# Editing a nanobody against a Methanosaeta plasmid stabilization protein

The target is the plasmid stabilization system protein from Methanosaeta sp. PtaU1.Bin112.

Target sequence: MTPYRPALSKKLKAKMEKIYRKDRQLYDALMKKISEILNDPHHYKPLKHDLKGFYRVHIEKSFVMIFSVEENSNIVKFIDLDHHDEIYRRK

Starting nanobody, numbered sequentially rather than by an antibody scheme: QVQLVESGGGSVQAGGSLRLSCAASGKPLSDYRVGWFRQAPGKEREGVAALIYGIRFAYYADSVKGRFTVSLDNAKNTVYLQMNSLKPEDTALYYCAAQRLGFEPPDKPEEYDYWGQGTQVTVSA

Predicted starting complex, target first:
Amino acid sequence: MTPYRPALSKKLKAKMEKIYRKDRQLYDALMKKISEILNDPHHYKPLKHDLKGFYRVHIEKSFVMIFSVEENSNIVKFIDLDHHDEIYRRK
Amino acid sequence: QVQLVESGGGSVQAGGSLRLSCAASGKPLSDYRVGWFRQAPGKEREGVAALIYGIRFAYYADSVKGRFTVSLDNAKNTVYLQMNSLKPEDTALYYCAAQRLGFEPPDKPEEYDYWGQGTQVTVSA
């Protein structure tokens, strides 16, 4: 079996660079979760409806990471990270 | 700031093995993507391998898959490139490089912020 190759969106990369400087505990949790996802991305349930192929994973208490799996090329694309409180406030 | 020093180069006959080291000071390499690049005379620098220790993932160029292995010794803050089944085509100056965050294949030297000075590998027929 060929392992999945990671890809990181530009948006998520920028967020993670800031998190590395400001919140090392969160950064380490994100990297650990990315590693877990790469080992078995289908362990997670996909989003429904018009978002097929996308997955949502909770990280720590307050964050959600979005990723997709491109099965034809064995790539997991890590797309974005959102804070639950900020999502509800910005509506 | 990260300072990188390569070692372990030398001359070997085809079929032989060498182990390159990239020792770092300043920052832990476990927080970086560490890439190995090589440049033969008259050719462009090309990516050989990269390690993203934080997600336990490594990339290899097709020309070295199955022959080369990259790893990190955290206690020594040193990344290794184990090169087996060496071929004359592997003859080059080998560099290590570090970038804080990147998941891309190791074929874009402009994305790496810190570079070593290189170590020569020569493989004779």

All structures here are computer models, and every effect on binding is predicted from them, not measured.

## Round 1: I55M

I55M is evaluated for its predicted effect on binding, and the call is strongly unfavorable. In the starting design, our incumbent, I55 of CDR2 nestles against target P6, M31, I34, S35 and L38, with a backbone hydrogen bond to S35.

The methionine variant has no reliable pose, so its contacts are unknown. Methionine is still hydrophobic, but it is longer and more flexible, and this patch may need the compact shape of isoleucine.

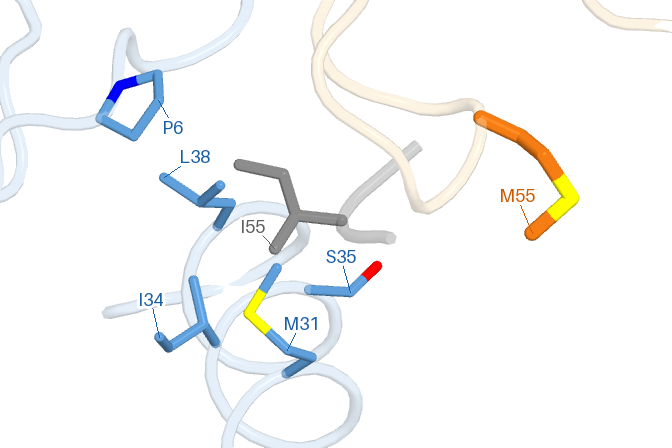
I55M laid onto the earlier design's pose, with the old side chain gray, the new one orange, and target P6, M31, I34, S35 and L38 blue. Here and below, any dashes link polar atoms that lie close in one sampled model; a bond that most other predictions lack is treated as absent in the text.

## Round 2: E104Q

E104Q appears to impair predicted binding. E104 in CDR3 only grazes target K13 in the incumbent, and the variant cannot be placed with confidence. So light a contact explains little, but opposite charges attract at a distance, and a neutral amide would give up that pull toward the lysine.

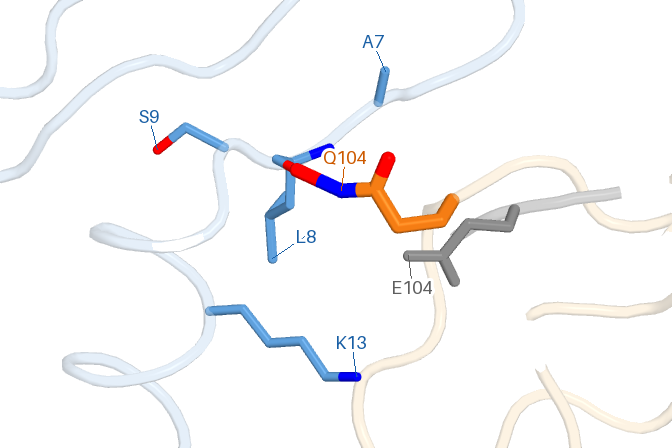
E104Q with target A7, L8, S9 and K13.

## Round 3: R100S

Honestly, the R100S mutant looks like a step backward in the predictions. R100 in CDR3 forms a salt bridge with target E17 and leans on Y20, though it also sits near the like charge of target R21.

There is no dependable pose for the serine variant. It would remove that repulsion, but is probably too short to replace either useful contact.

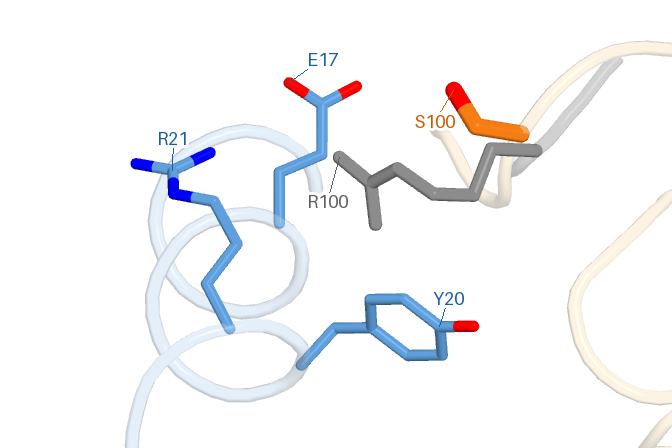
R100S laid onto the earlier design's pose, with target E17, Y20 and R21.

## Round 4: D31S

For D31S, the computed call on binding is strongly unfavorable. D31 in CDR1 rests against target Y20, hydrogen-bonds to it, and forms a salt bridge with target R24.

The variant's placement is uncertain. Serine can hydrogen-bond too, but it has less reach and no charge to pair with arginine, so losing the carboxylate is the likely problem.

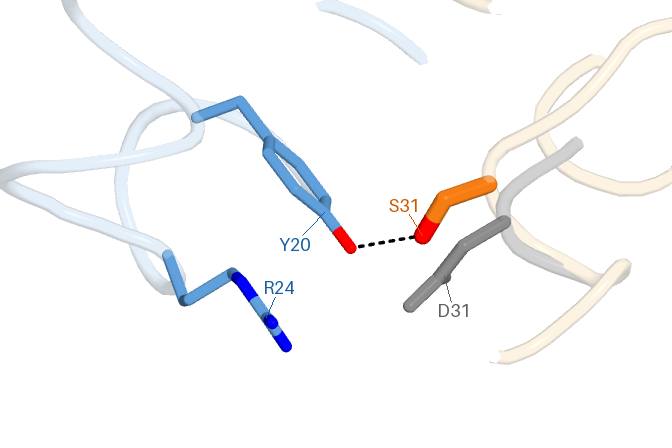
D31S with target Y20 and R24.

## Round 5: Q99R

Q99R appears to impair modelled binding severely. Q99 in CDR3 only brushes target K13, and the variant yields no trustworthy pose, so the contacts don't explain a drop this large. Arginine might repel that lysine, or its bulk might disturb the nanobody's loop.

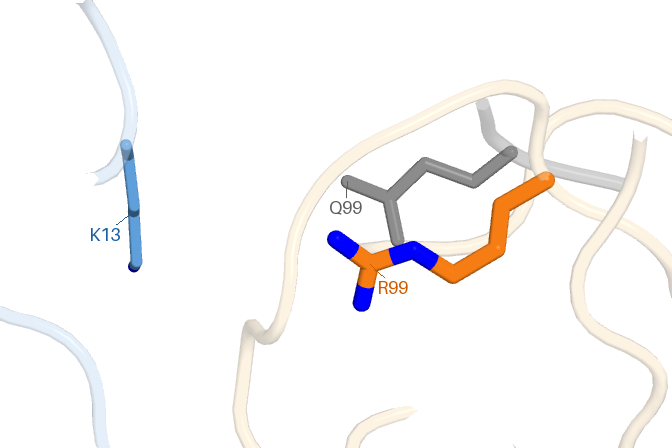
Q99R with target K13.

## Round 6: I55T

The I55T mutant looks like a big step backward for predicted binding. Threonine keeps isoleucine's branching next to the backbone, but it is smaller and carries a hydroxyl.

No convincing pose emerges. My reading is that the greasy patch around target P6, M31, I34 and L38 would lose hydrocarbon contact while offering the hydroxyl little in return.

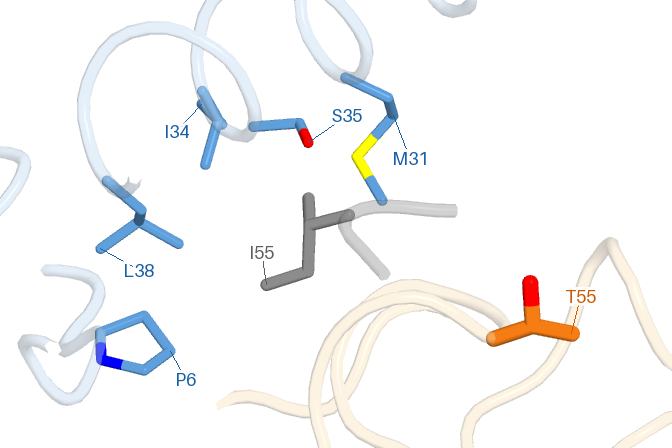
I55T laid onto the earlier design's pose, with target P6, M31, I34, S35 and L38.

## Round 7: R100Y

R100Y is assessed for its effect on binding, and the prediction is unfavorable. Tyrosine could in principle lie against target Y20 as the arginine does, but it cannot keep the salt bridge to E17. With the variant's pose unresolved, we can't tell whether the ring finds any contact in exchange. The starting design remains the incumbent.

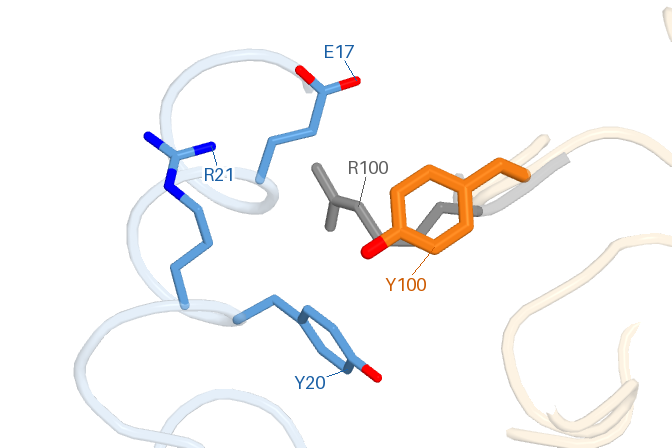
R100Y with target E17, Y20 and R21.

## Round 8: I52Y

I52Y appears to improve predicted binding. I52 in CDR2 has no consistent contact with the target, whereas Y52 lies against target M31.

The longer side chain presumably closes a gap, and methionine's polarizable sulfur is a good partner for an aromatic ring. This builds on the patch that nanobody I55 already covers. I52Y is carried forward.

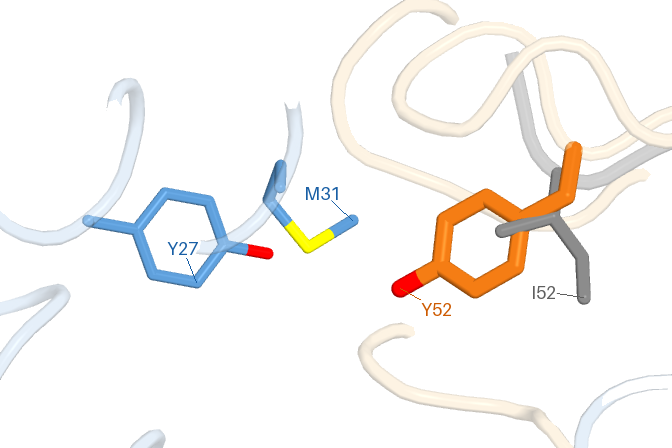
I52Y with target Y27 and M31.

## Round 9: G54A

Honestly, the G54A mutant looks like an improvement in the model. G54 in CDR2 skims target M31, and A54 lightly touches both M31 and S35.

That small difference hardly explains the gain. Alanine also restricts the backbone more than glycine does, so it may steady the loop that presents nanobody Y52 and I55. The incumbent is now I52Y/G54A.

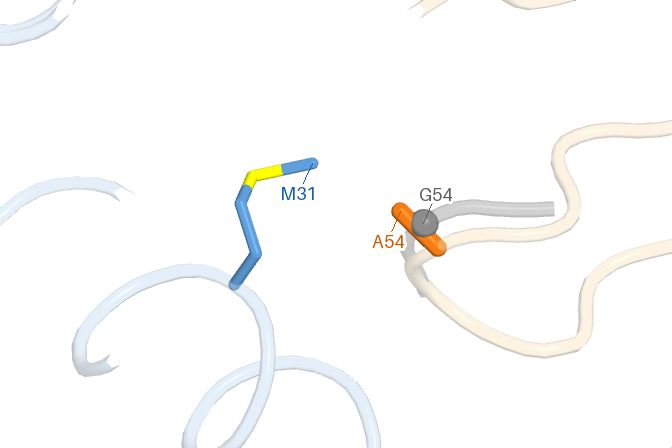
G54A with target M31.

## Round 10: F103N

On F103N, the predicted verdict for binding is strongly unfavorable. In the current incumbent, F103 of CDR3 sits against target strand residues P6, A7, L8 and F78, plus helix residue I34. N103 makes only glancing contact with A7, L8 and K13, suggesting that a small polar amide cannot fill this hydrophobic site.

Next door, nanobody E104 loses the salt bridge it makes with target K13 in this incumbent and pairs with target R5 instead.

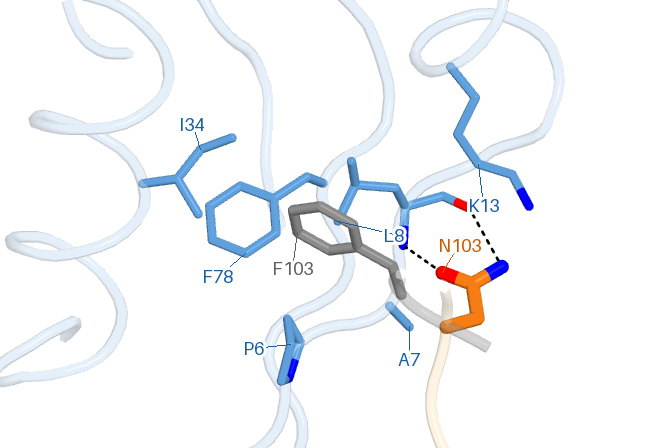
F103N with target P6, A7, L8, K13, I34 and F78.

## Round 11: F103Q

F103Q appears to weaken computed binding sharply. Glutamine is longer than asparagine, yet it replaces the ring's packing with mere brushes against target L8 and K13.

Nanobody E104 again switches from target K13 to R5, and nanobody L101 comes away from target L8 and Y27. The phenylalanine may therefore help position its CDR3 neighbors as well.

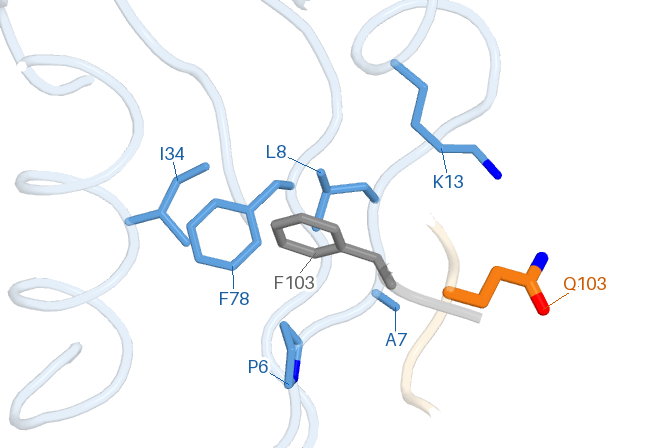
F103Q with target P6, A7, L8, K13, I34 and F78.

## Round 12: F103W

As modelled, the F103W mutant looks like a major step backward. W103 keeps all of phenylalanine's partners and adds target M31. Nanobody E104 picks up contact with target A7, and once more trades its K13 salt bridge for one with R5.

The ring's own contacts don't account for this result. Perhaps the larger indole fits only by shifting the loop, which would explain why E104 changes partners. Touching more of the target need not mean fitting it better.

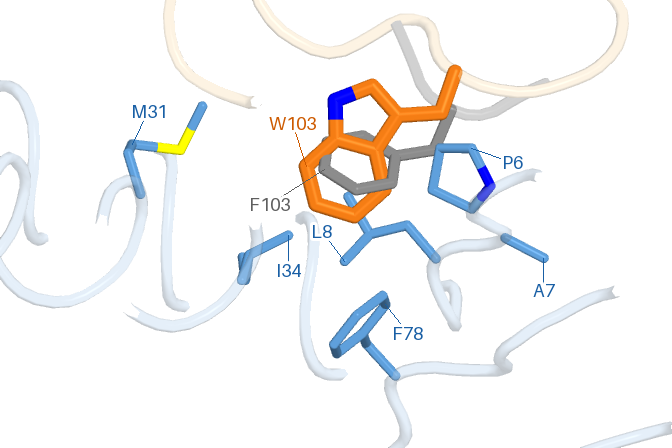
F103W with target P6, A7, L8, M31, I34 and F78.

## Round 13: I55T

I55T is evaluated again, now on I52Y/G54A, and the predicted effect on binding is strongly unfavorable. The incumbent's I55 still covers the same patch and keeps its backbone hydrogen bond to target S35, while the variant again has no reliable pose. The nearby CDR2 gains do not seem to compensate for a smaller, more polar residue here.

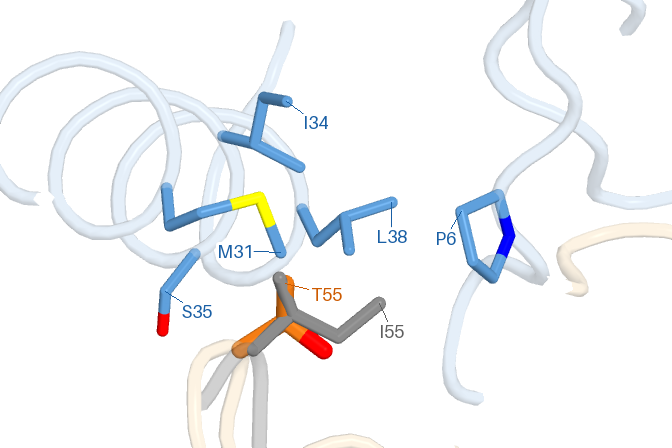
I55T with target P6, M31, I34, S35 and L38.

## Round 14: L101N

L101N appears to do heavy damage to predicted binding. L101 in CDR3 is tucked among target L8, K13, M16, E17 and Y27. Even the charged members of that group have hydrocarbon stems that a leucine can rest on.

The variant can't be confidently positioned. Asparagine has a roughly similar shape, which points to the cost of burying a polar amide as the likely cause.

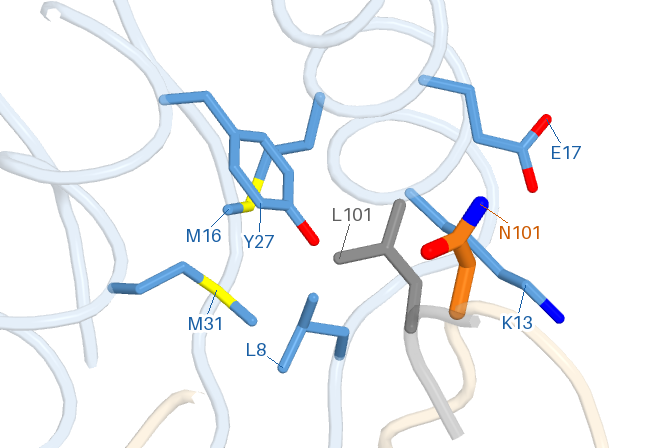
L101N with target L8, K13, M16, E17, Y27 and M31.

## Round 15: R100F

Honestly, the R100F mutant looks like an improvement in predicted binding. F100 gives up the salt bridge but still lies against target E17, keeps Y20 and reaches Y27. It also removes the positive charge near target R21.

Charge relief alone is an unlikely explanation, since serine and tyrosine offer it too and both fare worse. Aromatic packing without a hydroxyl to accommodate may be the difference. However, those edits precede I52Y/G54A, so the comparison is not clean. The incumbent becomes I52Y/G54A/R100F.

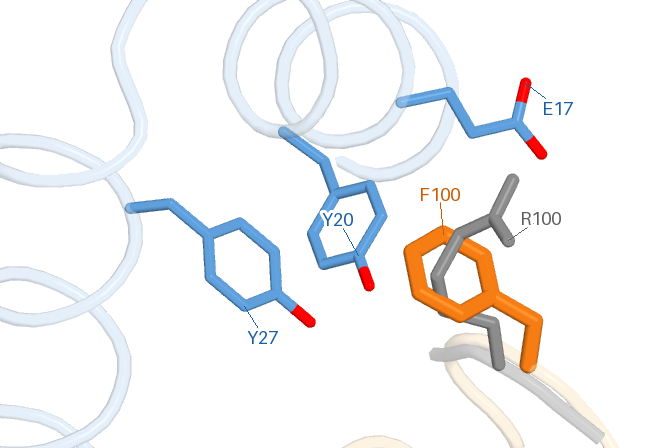
R100F with target E17, Y20 and Y27.

## Round 16: F103Y

F103Y is evaluated for its modelled effect on binding, and the call is unfavorable. Y103 holds on to target A7 and L8 but loses P6, I34 and F78, and the salt bridge from nanobody E104 to target K13 disappears. The added hydroxyl probably stops the ring from settling into the nonpolar site.

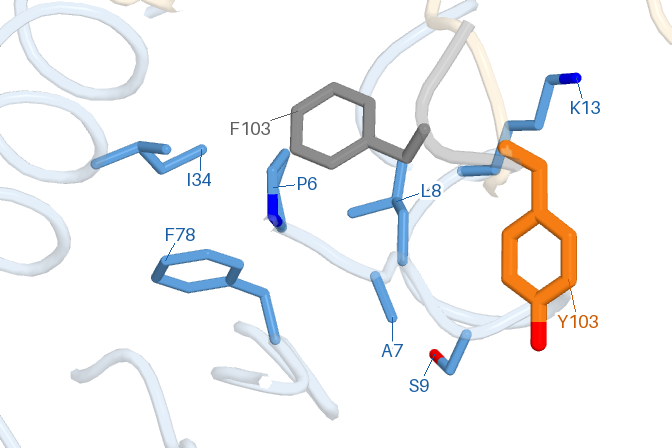
F103Y with target P6, A7, L8, S9, K13, I34 and F78.

## Round 17: A58T

A58T appears to have essentially no effect on predicted binding. A58 in CDR2 just grazes target M1, and T58 makes no lasting contact. There seems to be little at stake at this edge of the interface, and the incumbent keeps its alanine.

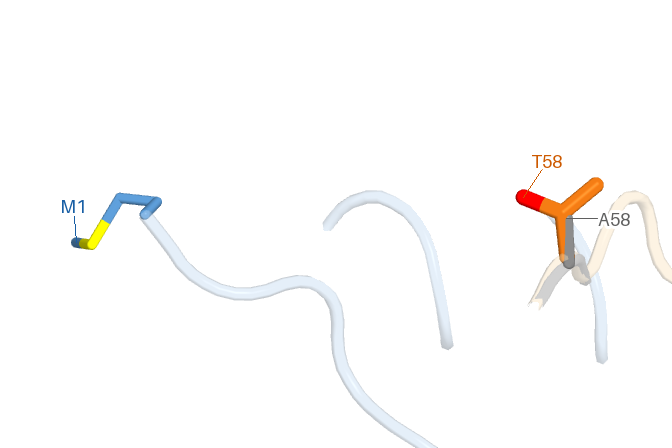
A58T with target M1.

## Round 18: I55F

In the predictions, the I55F mutant looks like a large step backward. F55 meets the same target residues as isoleucine, but the backbone hydrogen bond to S35 is gone.

Nanobody A54, which sits against target M31 in this incumbent, loses that packing, and nanobody F103 loses target F78. The ring may be too bulky, propping the surfaces apart. The edit is dropped.

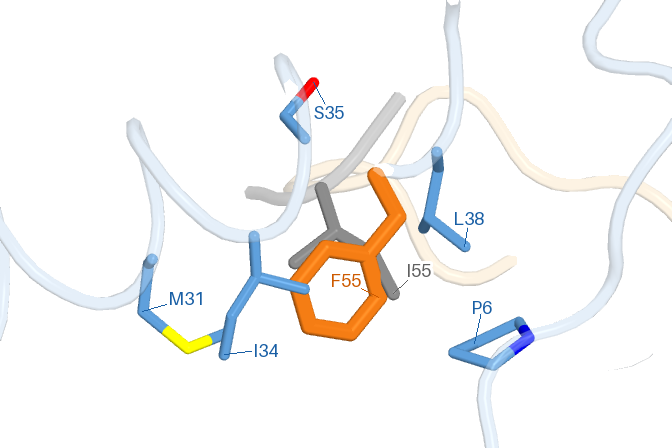
I55F with target P6, M31, I34, S35 and L38.

## The resulting design and what the target wants

The best design overall is I52Y/G54A/R100F. It is predicted to bind far better than the start, and its interface is modelled with confidence.

Final sequence: QVQLVESGGGSVQAGGSLRLSCAASGKPLSDYRVGWFRQAPGKEREGVAALYYAIRFAYYADSVKGRFTVSLDNAKNTVYLQMNSLKPEDTALYYCAAQFLGFEPPDKPEEYDYWGQGTQVTVSA

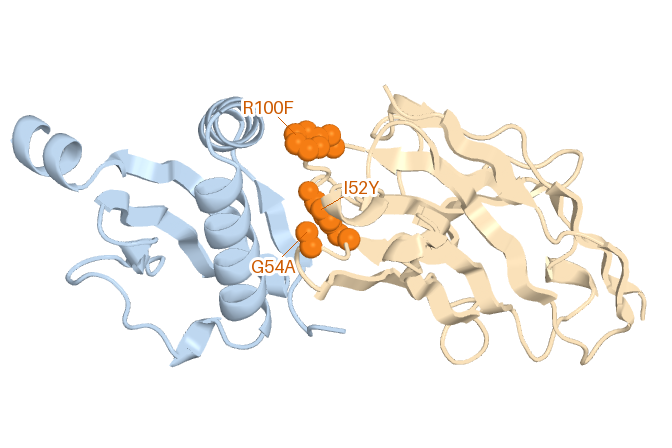
The whole final complex, with the target pale blue, the nanobody pale orange, and the I52Y/G54A/R100F side chains as orange spheres.

The predictions favor a closely fitted hydrophobic core on the nanobody. That means isoleucine at 55 against target P6, M31, I34, S35 and L38, leucine at 101 among L8, K13, M16, E17 and Y27, and phenylalanine at 103 against P6, A7, L8, I34 and F78.

Around that core, they favor nanobody Y52 and A54 beside target M31, and nanobody F100 against target E17, Y20 and Y27. They also favor keeping the acidic nanobody residues D31, paired with target Y20 and R24, and E104, paired with target K13. Nanobody F57 rests on target R5 and P6, though no edit tests its importance.

The things to avoid, by these predictions, are polar replacements at 55, 101 or 103, loss of the negative charge at 31 or 104, and arginine at 99. Serine and tyrosine at 100 are also disfavored, at least on the starting design. Shape seems to matter along with hydrophobicity, since methionine or phenylalanine at 55 and tryptophan at 103 are all predicted to bind far worse than the residues they replace.